# Mutating a nanobody against a bacterial DUF1353 protein

The target, a bacterial DUF1353 domain-containing protein, had this sequence: MKYSIKLRPAEQDGYWILEEPFTYEDITVPAGFISDLSSIPWGFQWLIPKGGPKAAAAIVHDYLYQTGKVSRKEADEIFLKIMREQDVAAWKRYAMYGAVRLFGSTFYAA

The starting nanobody had this sequence: QVQLVESGGGLVQPGGSLRLSCVDSRSLVSPNQTNWYRQAPGKERELVAALLKNGRTVYADSVKGRFTISRDNAKNTVYLQMRDLKPEDTAVYYCNLLDFDEPGDTPWGQGTQVTVSS

In silico complex, binder last:
């Protein structure tokens, strides 16, 4: 399944701004949300597609980590689920999932 | 209805300073993220500064080093401190408060005019 997500790079490197609301199931990420992808460990950020619809998994994950709307485990499982739905290669999606399971607690709802 | 109130604009000479304020008219709970935008006549609204929930700040290149975004939790107010103002900073400035508990659209306020004239 393809998702329509409207991301634009902010002028400051490493930041992305959501131009329109994006909804995944019952989770709505508001327009104007800015992500620094901090919920994904630095050493794994090179695996994140820059821009386009395949960035949706990372943006939703960062949003859930910032807001605490679901448990960290649920946020990580949603991350894996979105990546699978977007046909992210298995080695890549499990590497990123493993990274957030092992290292994500420092960034969750901080 | 929630309504944003921007204030602190005015006429200043180049090199001058202003501090803009943004507050929810109902003094509701702290916003999770605050964005400041500006719109000059005939131009599109552009992001100027943002204060993220984790405390990090984002600035447009044209204002970096001159503008500082900050928050006073006691007053539920977000500020945009503008220093070394230039004629190019002339615009109407708007704040947008992102409430992650109610992630619908937040209506734009009326904005506050900043005019930098030599």
């Amino acid at each position: 399944m393809k998702y329509s997500i409207k991301l634009r790079p902010a002028e400051q490197d490493g930041y992305w701004i959501l131009e329109e609301p994006f909804t995944y199931e019952d989770i709505t990420v508001p327009a104007g949300f800015i992500s620094d992808l901090s919920s994904i460990p630095w050493g794994f950020q090179w695996l994140i597609p820059k821009g386009g619809p395949k960035a949706a998994a990372a943006i939703v994950h960062d949003y859930l980590y910032q807001t605490g709307k679901v448990s960290r485990k649920e946020a990580d499982e949603i991350f894996l689920k979105i990546m699978r739905e977007q046909d992210v290669a298995a080695w890549k999606r499990y590497a990123m999932y493993g990274a957030v399971r092992l290292f994500g607690s420092t960034f969750y709802a901080a | 209805q929630v309504q944003l109130v921007e204030s602190g604009g005015g006429l200043v000479q180049p090199g001058g300073s202003l501090r803009l304020s943004c507050v929810d008219s109902r003094s509701l709970v702290s916003p999770n993220q605050t964005n400041w935008y500006r719109q000059a006549p005939g131009k599109e609204r552009e992001l100027v500064a943002a204060l993220l929930k984790n405390g990090r700040t984002v600035y447009a290149d044209s204002v970096k080093g001159r503008f500082t975004i900050s928050r006073d939790n006691a007053k539920n107010t977000v500020y945009l401190q503008m220093r070394d103002l230039k004629p190019e900073d002339t615009a109407v400035y708007y704040c947008n408060l992102l409430d992650f508990d109610e992630p619908g659209d937040t209506p734009w306020g009326q904005g506050t005019q900043v005019t930098v004239s030599s």

Residues are numbered sequentially along each chain, not by an antibody scheme. All structures and binding effects described here were computed, and none was measured.

The nanobody's CDR1 hydrogen-bonded to the backbone of target Gly32 and Ile34. CDR2 lay against target Gln12, Tyr15, Ile34 and Gln66, while CDR3 covered a largely nonpolar patch around target Pro30, Phe33 and Tyr63. Each candidate was made from, and compared with, the reference: the best design up to that point, initially the starting nanobody.

## 1. Val58Leu and Pro103Ser

This candidate's predicted binding paralleled that of the reference, which was retained. In CDR2, the longer leucine kept valine's contact with target Tyr15 and also reached Gln12. In CDR3, serine gave up most of proline's packing on target Thr28 and Pro30. Gain and loss may have cancelled.

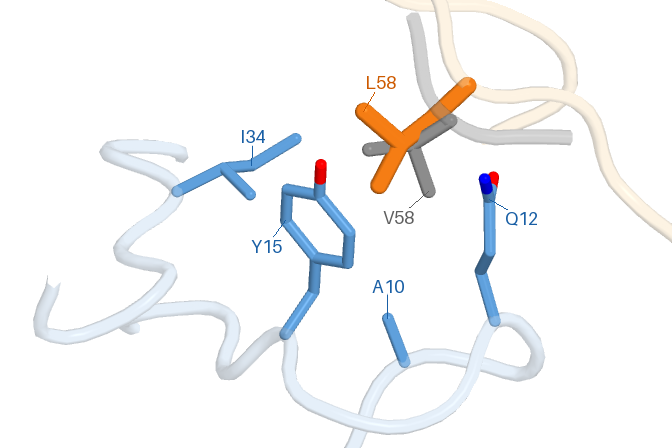
Val58Leu beside target Ala10, Gln12, Tyr15 and Ile34, with the old side chain gray, the new one orange and target residues blue. Throughout, dashed lines are the polar contacts of just the one model drawn; a bond that most other predictions lack is treated as absent in the text.

## 2. Arg56Tyr and Leu98Tyr

These mutations greatly weakened predicted binding, leaving no reliable pose. Arg56 had only grazed target Tyr15 and Asp36, but Leu98 in CDR3 had rested on target Gly32 and Phe33, where a bulky phenol may not have fitted.

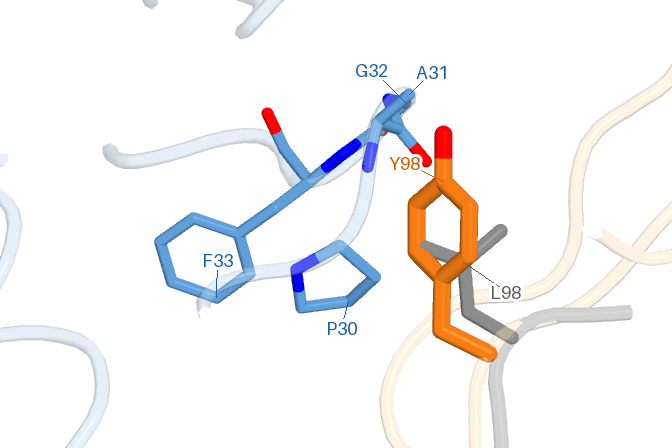
Leu98Tyr overlaid on the earlier pose, with target Pro30, Ala31, Gly32 and Phe33.

## 3. Arg56Asn and Tyr59Phe

This form was predicted to grip the target more tightly and became the reference. Asn56 brushed only target Tyr15, while Phe59 kept the main-chain hydrogen bond to target Gln12, which needs no side-chain hydroxyl. These small contact changes did not explain the gain.

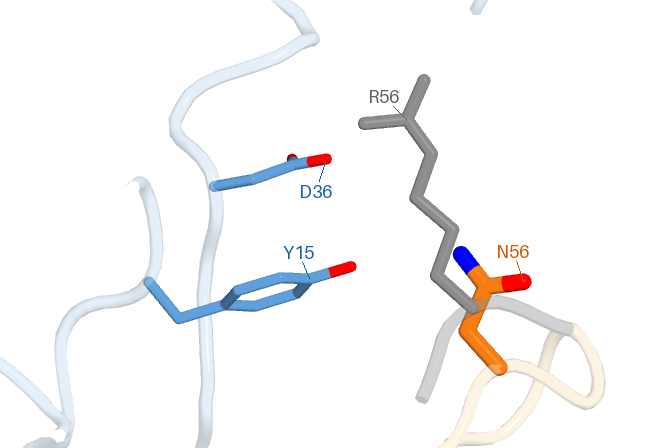
Arg56Asn near target Tyr15 and Asp36.

## 4. Asn56Met and Phe100Tyr

Computation placed this candidate far below the reference, without a dependable pose. Asn56 had made little contact, whereas Phe100 in CDR3 had nestled among target Pro30, Phe33, Tyr63 and Thr67. An added hydroxyl may have suited that pocket poorly, although methionine could have shared the blame.

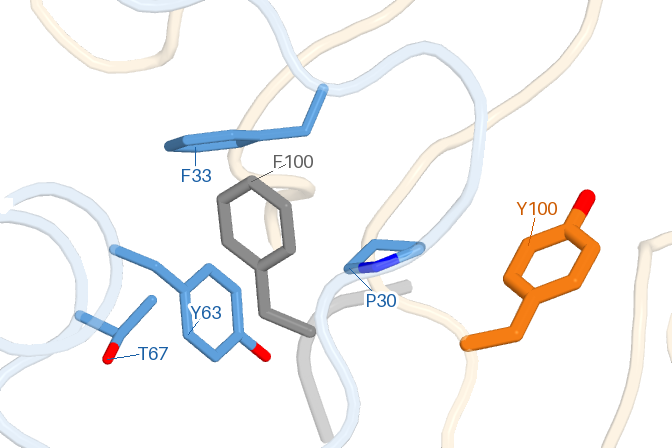
Phe100Tyr overlaid on the earlier pose, with target Pro30, Phe33, Tyr63 and Thr67.

## 5. Leu52Ala and Asp105Asn

In the model, this candidate engaged the target far less strongly than the reference did, and its placement was uncertain. Asp105 had had no stable contact. Leu52 in CDR2 had bridged target Tyr15 and Ile34, a span probably beyond alanine's methyl group.

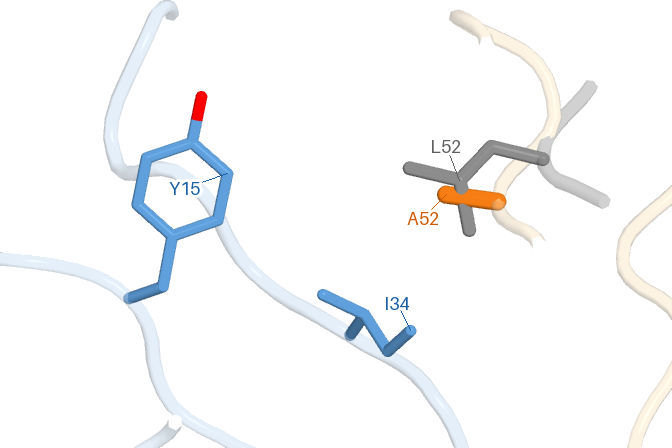
Leu52Ala beside target Tyr15 and Ile34.

## 6. Asn35His and Phe59Leu

This candidate underperformed the reference in predicted binding. In CDR1, His35 lay against target Gly32 and Ile34 but lost asparagine's hydrogen bond to the Gly32 backbone. The nanobody's Gln33 also lost its bond there, while gaining contacts with target Phe33 and Gln66. Leu59 still bonded to target Gln12, so disturbed CDR1 bonding was the likelier cause.

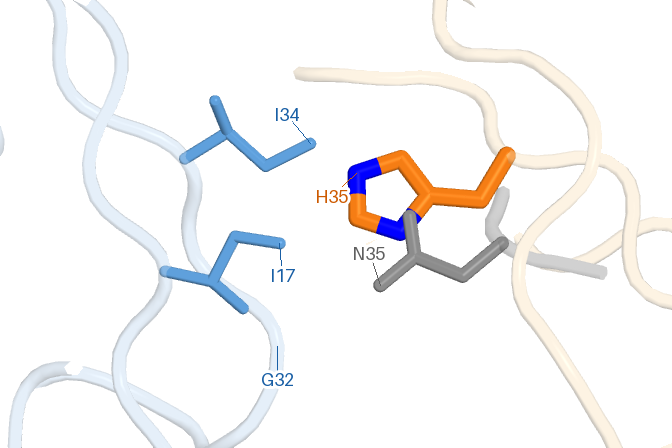
Asn35His beside target Ile17, Gly32 and Ile34.

## 7. Phe59Tyr and Thr106Asn

These mutations left predicted binding about as it was, and neither was kept. Tyr59 preserved the backbone bond to target Gln12, and Asn106 skimmed target Pro30 and Ala31, where threonine had made no lasting contact. Tolerance of the restored tyrosine hinted that candidate 3 owed more to Asn56.

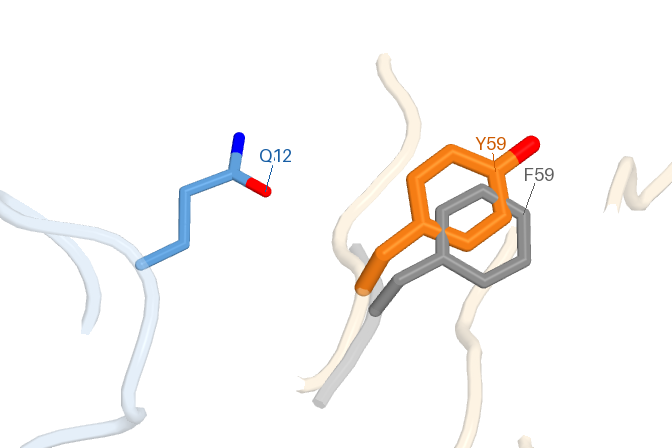
Phe59Tyr beside target Gln12.

## 8. Lys53His and Pro103Gln

This form was predicted to hold the target about as tightly, so the reference stood. His53 in CDR2 packed against and hydrogen-bonded to target Gln66, which lysine had scarcely reached. Gln103 lost proline's contact with target Pro30, perhaps offsetting that gain.

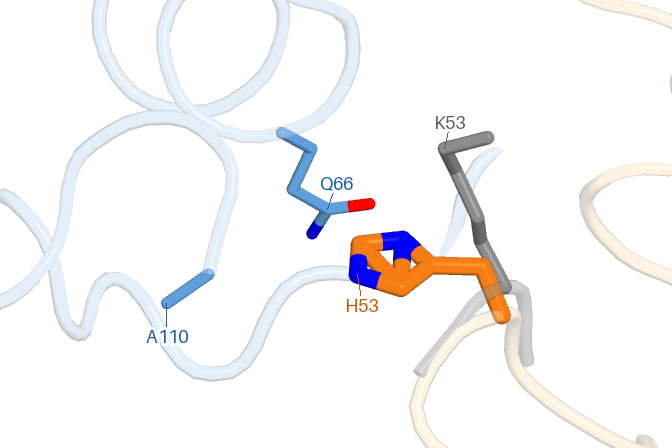
Lys53His with target Gln66 and Ala110.

## 9. Phe100Gln and Asp105Tyr

Modelling put this candidate far below the reference. Gln100 kept a backbone bond to target Lys69 but lost the one to Tyr63, along with all the ring's packing. Tyr105 gained packing and a hydrogen bond at target Gly32, apparently too little to offset the emptied pocket.

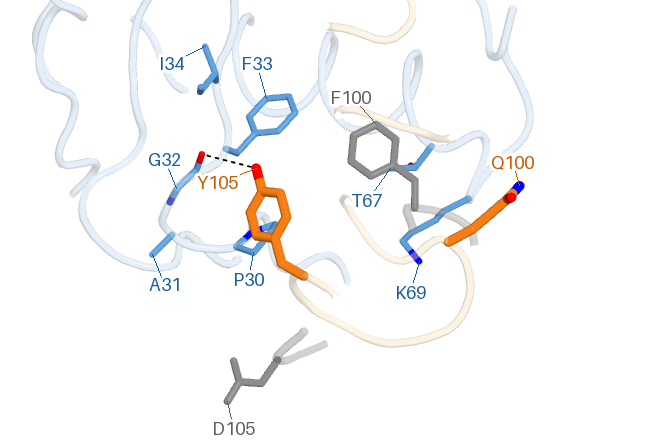
Phe100Gln and Asp105Tyr, with the old binder overlaid on the new pose, near target Pro30, Phe33, Thr67 and Lys69.

## 10. Leu52Phe and Phe59Met

Predicted engagement was far weaker than the reference's, and no trustworthy pose emerged. A rigid ring may have crowded leucine's place against target Tyr15 and Ile34. Methionine also removed the aromatic side chain from the position bonding to target Gln12, so the cause remained ambiguous.

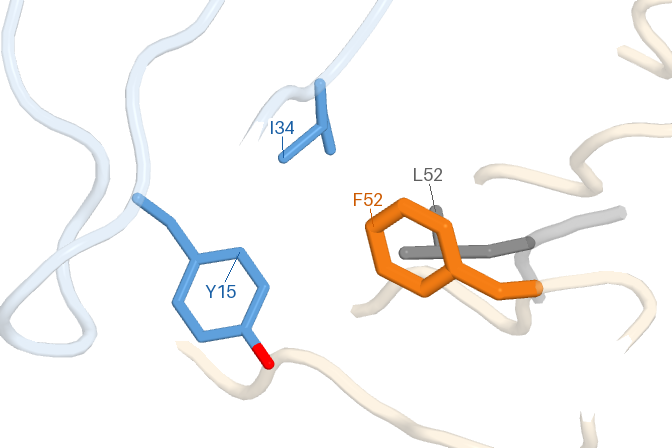
Leu52Phe beside target Tyr15 and Ile34.

## 11. Asn54Arg and Gly104Leu

This candidate outperformed the reference in predicted binding and replaced it. Neither position had made steady contact before. In CDR2, the long, cationic Arg54 formed salt bridges with target Asp36 and Asp62, hydrogen-bonded to Ser38 and the Phe107 backbone, and lay along Gln66.

In CDR3, Leu104 added nonpolar packing on target Pro21 and Thr28, and the nanobody's Asp101 gained a salt bridge with target Lys69. Either mutation, or both, could have produced the improvement.

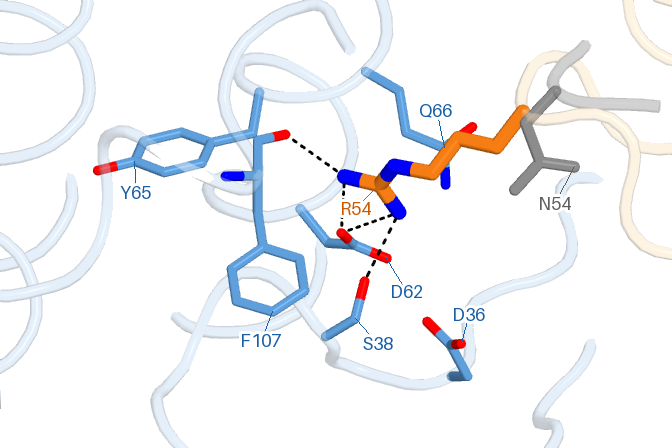
Asn54Arg among target Asp36, Ser38, Asp62, Tyr65, Gln66 and Phe107.

## 12. Asn56Leu and Phe59Trp

These mutations sharply weakened predicted binding, and the pose became unreliable. Asn56 had by now formed a hydrogen bond to target Tyr15, which leucine's side chain could not make. Tryptophan's bulk may also have disturbed the backbone contact with target Gln12.

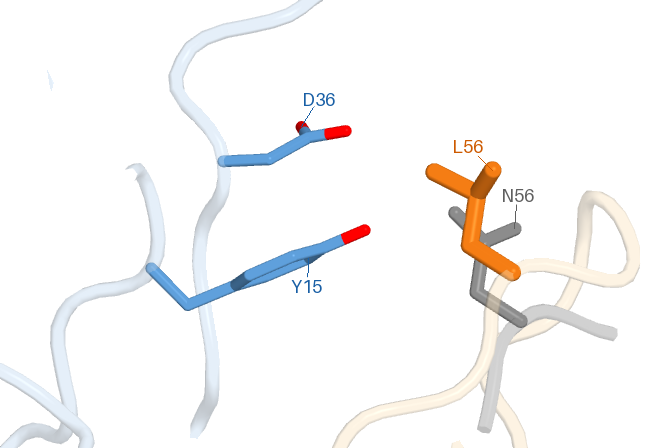
Asn56Leu near target Tyr15 and Asp36.

## 13. Lys53Tyr and Asp101Glu

This form was expected to grip the target less tightly. Tyr53 rested on target Gln66, as lysine had. Glu101 kept aspartate's charge but lost the salt bridge to target Lys69, suggesting that side-chain length mattered. The nanobody's Gln33 also lost contact with target Phe33.

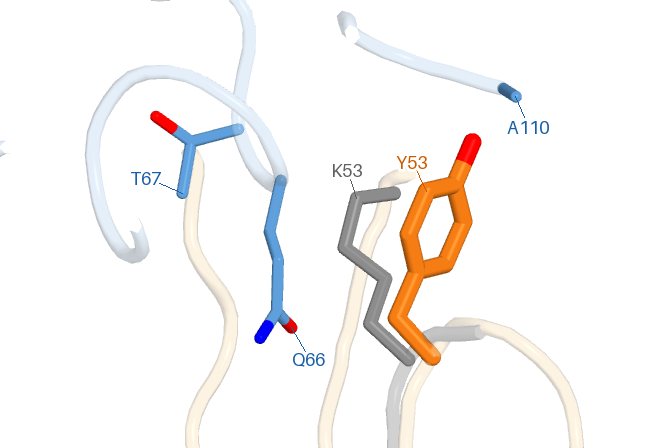
Lys53Tyr with target Gln66, Thr67 and Ala110.

## 14. Leu52Val and Leu104Glu

The prediction placed this candidate far below the reference. The shorter Val52 kept target Ile34 but lost Tyr15, and the charged Glu104 kept target Thr28 but lost Pro21. The nanobody's Lys53 took over Arg54's bonds to target Ser38 and Asp62, apparently without compensating for the lost packing.

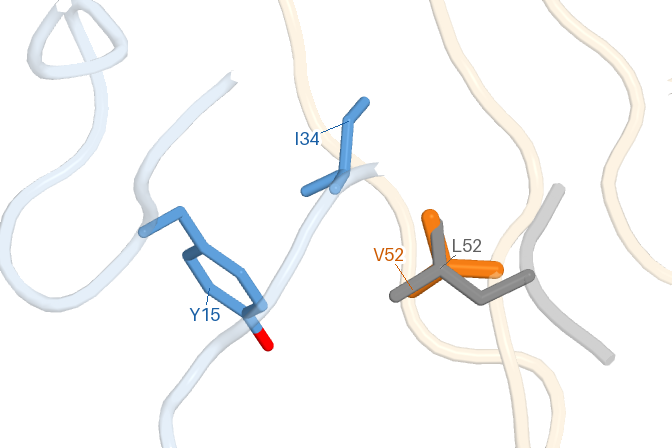
Leu52Val beside target Tyr15 and Ile34.

## 15. Phe100Tyr and Pro103Asn

In the model, this candidate bound less strongly than the reference did. Tyr100 retained its backbone bonds and its packing on target Tyr63 and Thr67, but lost Pro30 and Phe33, consistent with a hydroxyl shifting the ring. Asn103 lost proline's contacts, and the nanobody's Asp101 parted from target Lys69.

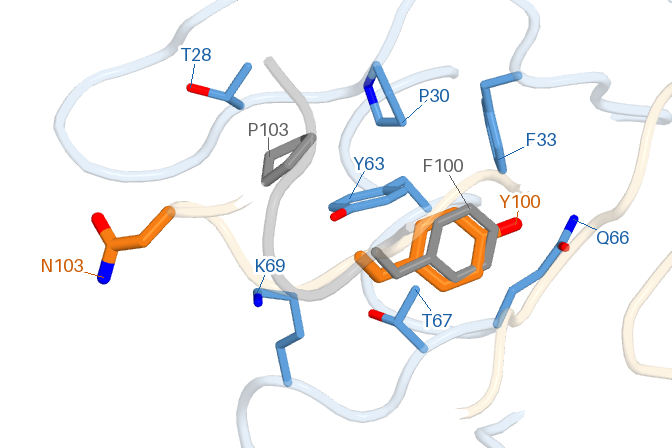
Phe100Tyr and Pro103Asn near target Thr28, Pro30, Phe33, Tyr63, Thr67 and Lys69.

## 16. Lys53Arg and Asp101Asn

This candidate's computed binding fell short of the reference's. Arg53 added a hydrogen bond to the backbone of target Gln66, but neutral Asn101 could not form a salt bridge with target Lys69. The nanobody's Pro103 and Leu104 also lost packing, suggesting that the bridge had steadied CDR3.

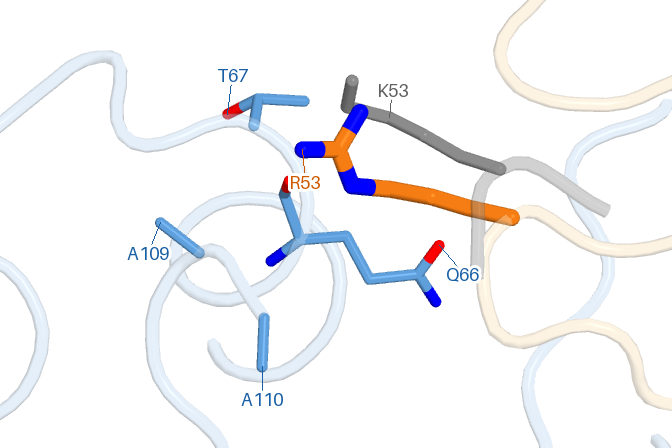
Lys53Arg with target Gln66, Thr67, Ala109 and Ala110.

## 17. Lys53Val and Arg54Asn

Together these mutations left predicted binding essentially unchanged, and the reference stayed. Val53 maintained the packing on target Gln66, but Asn54 surrendered arginine's network and only grazed target Asp36. The contacts did not explain why this cost so little, though a benefit from valine may have masked the loss.

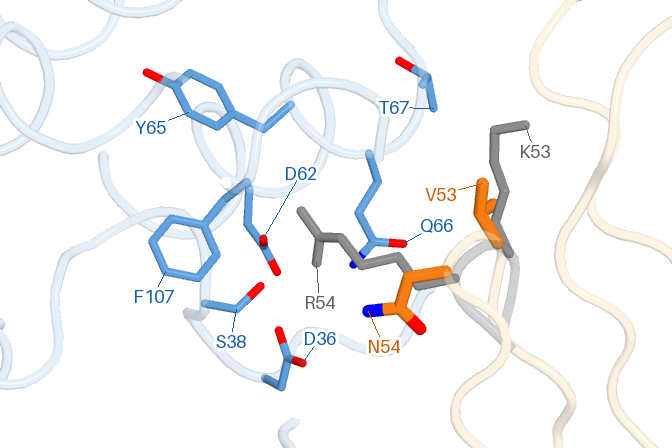
Arg54Asn and Lys53Val near target Asp36, Ser38, Asp62, Gln66 and Phe107.

## 18. Lys53Val and Thr106Asn

This form was predicted to grip more tightly and became the reference. Val53 lay against target Gln66 and Asn106 skimmed target Pro30, much as their predecessors had, so the contacts offered no clear explanation. Thr106Asn had accompanied no gain in candidate 7. Possibly valine helped by removing a flexible positive charge beside the nanobody's Arg54.

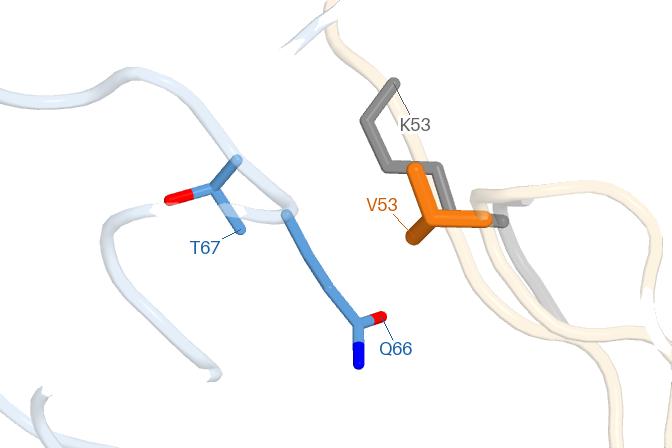
Lys53Val beside target Gln66 and Thr67.

## 19. Leu98Asn and Asn106Phe

Computation ranked this candidate far below the reference. Polar Asn98 bonded to the backbone of target Ala31 but lost leucine's packing on Pro30, Gly32 and Phe33, and the nanobody's Asn35 lost its bond to target Gly32. Phe106 found no stable contact. Lost nonpolar coverage was the likeliest cause.

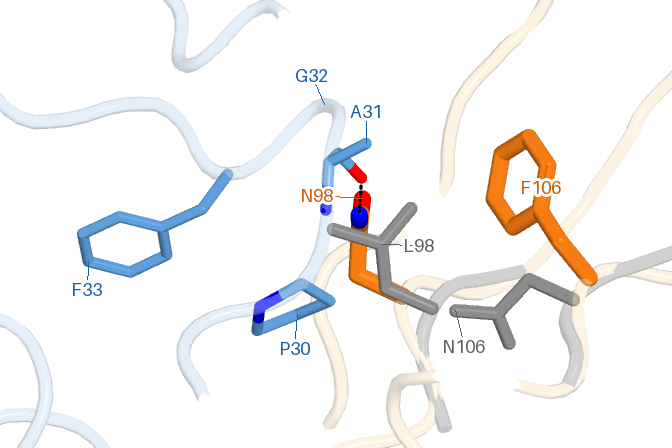
Leu98Asn and Asn106Phe near target Pro30, Ala31, Gly32 and Phe33.

## What the predictions favored

Candidate 18 was the best design, with a confidently modelled interface and far better predicted binding than the starting nanobody. It carried Lys53Val, Asn54Arg, Arg56Asn, Tyr59Phe, Gly104Leu and Thr106Asn.

Its sequence was: QVQLVESGGGLVQPGGSLRLSCVDSRSLVSPNQTNWYRQAPGKERELVAALLVRGNTVFADSVKGRFTISRDNAKNTVYLQMRDLKPEDTAVYYCNLLDFDEPLDNPWGQGTQVTVSS

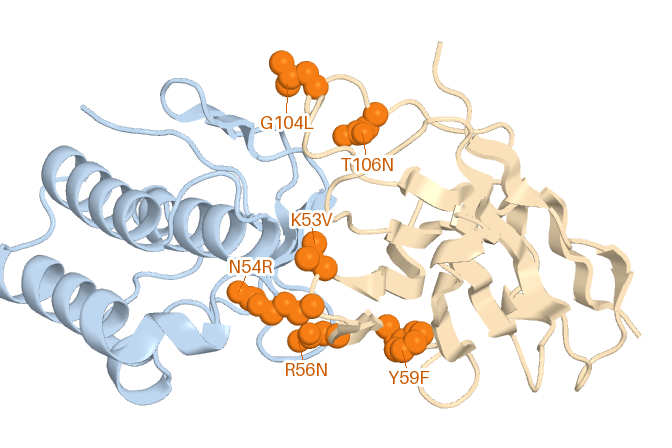
The final complex, with the target pale blue, the binder pale orange and side chains that differ from the start as orange spheres.

Because mutations came in pairs, individual preferences remained inferences. The predictions favored a closely fitted nonpolar core: Leu52 against target Tyr15 and Ile34, Leu98 over target Gly32 and Phe33, and Phe100 among target Pro30, Phe33, Tyr63 and Thr67. Leu104 extended this packing to target Pro21 and Thr28.

Around the core, they favored Gln33 and Asn35 bonding to the target backbone, Arg54 reaching target Ser38 and Asp62, and Asp101 pairing with target Lys69. A compact valine suited position 53, a small polar asparagine position 56, and phenylalanine or tyrosine position 59. Positions 58 and 103 appeared more forgiving.

The changes to avoid, on these predictions, were resizing Leu52, adding polarity at 98, 100 or 104, placing larger or more hydrophobic residues than asparagine at 56, and lengthening or neutralizing Asp101.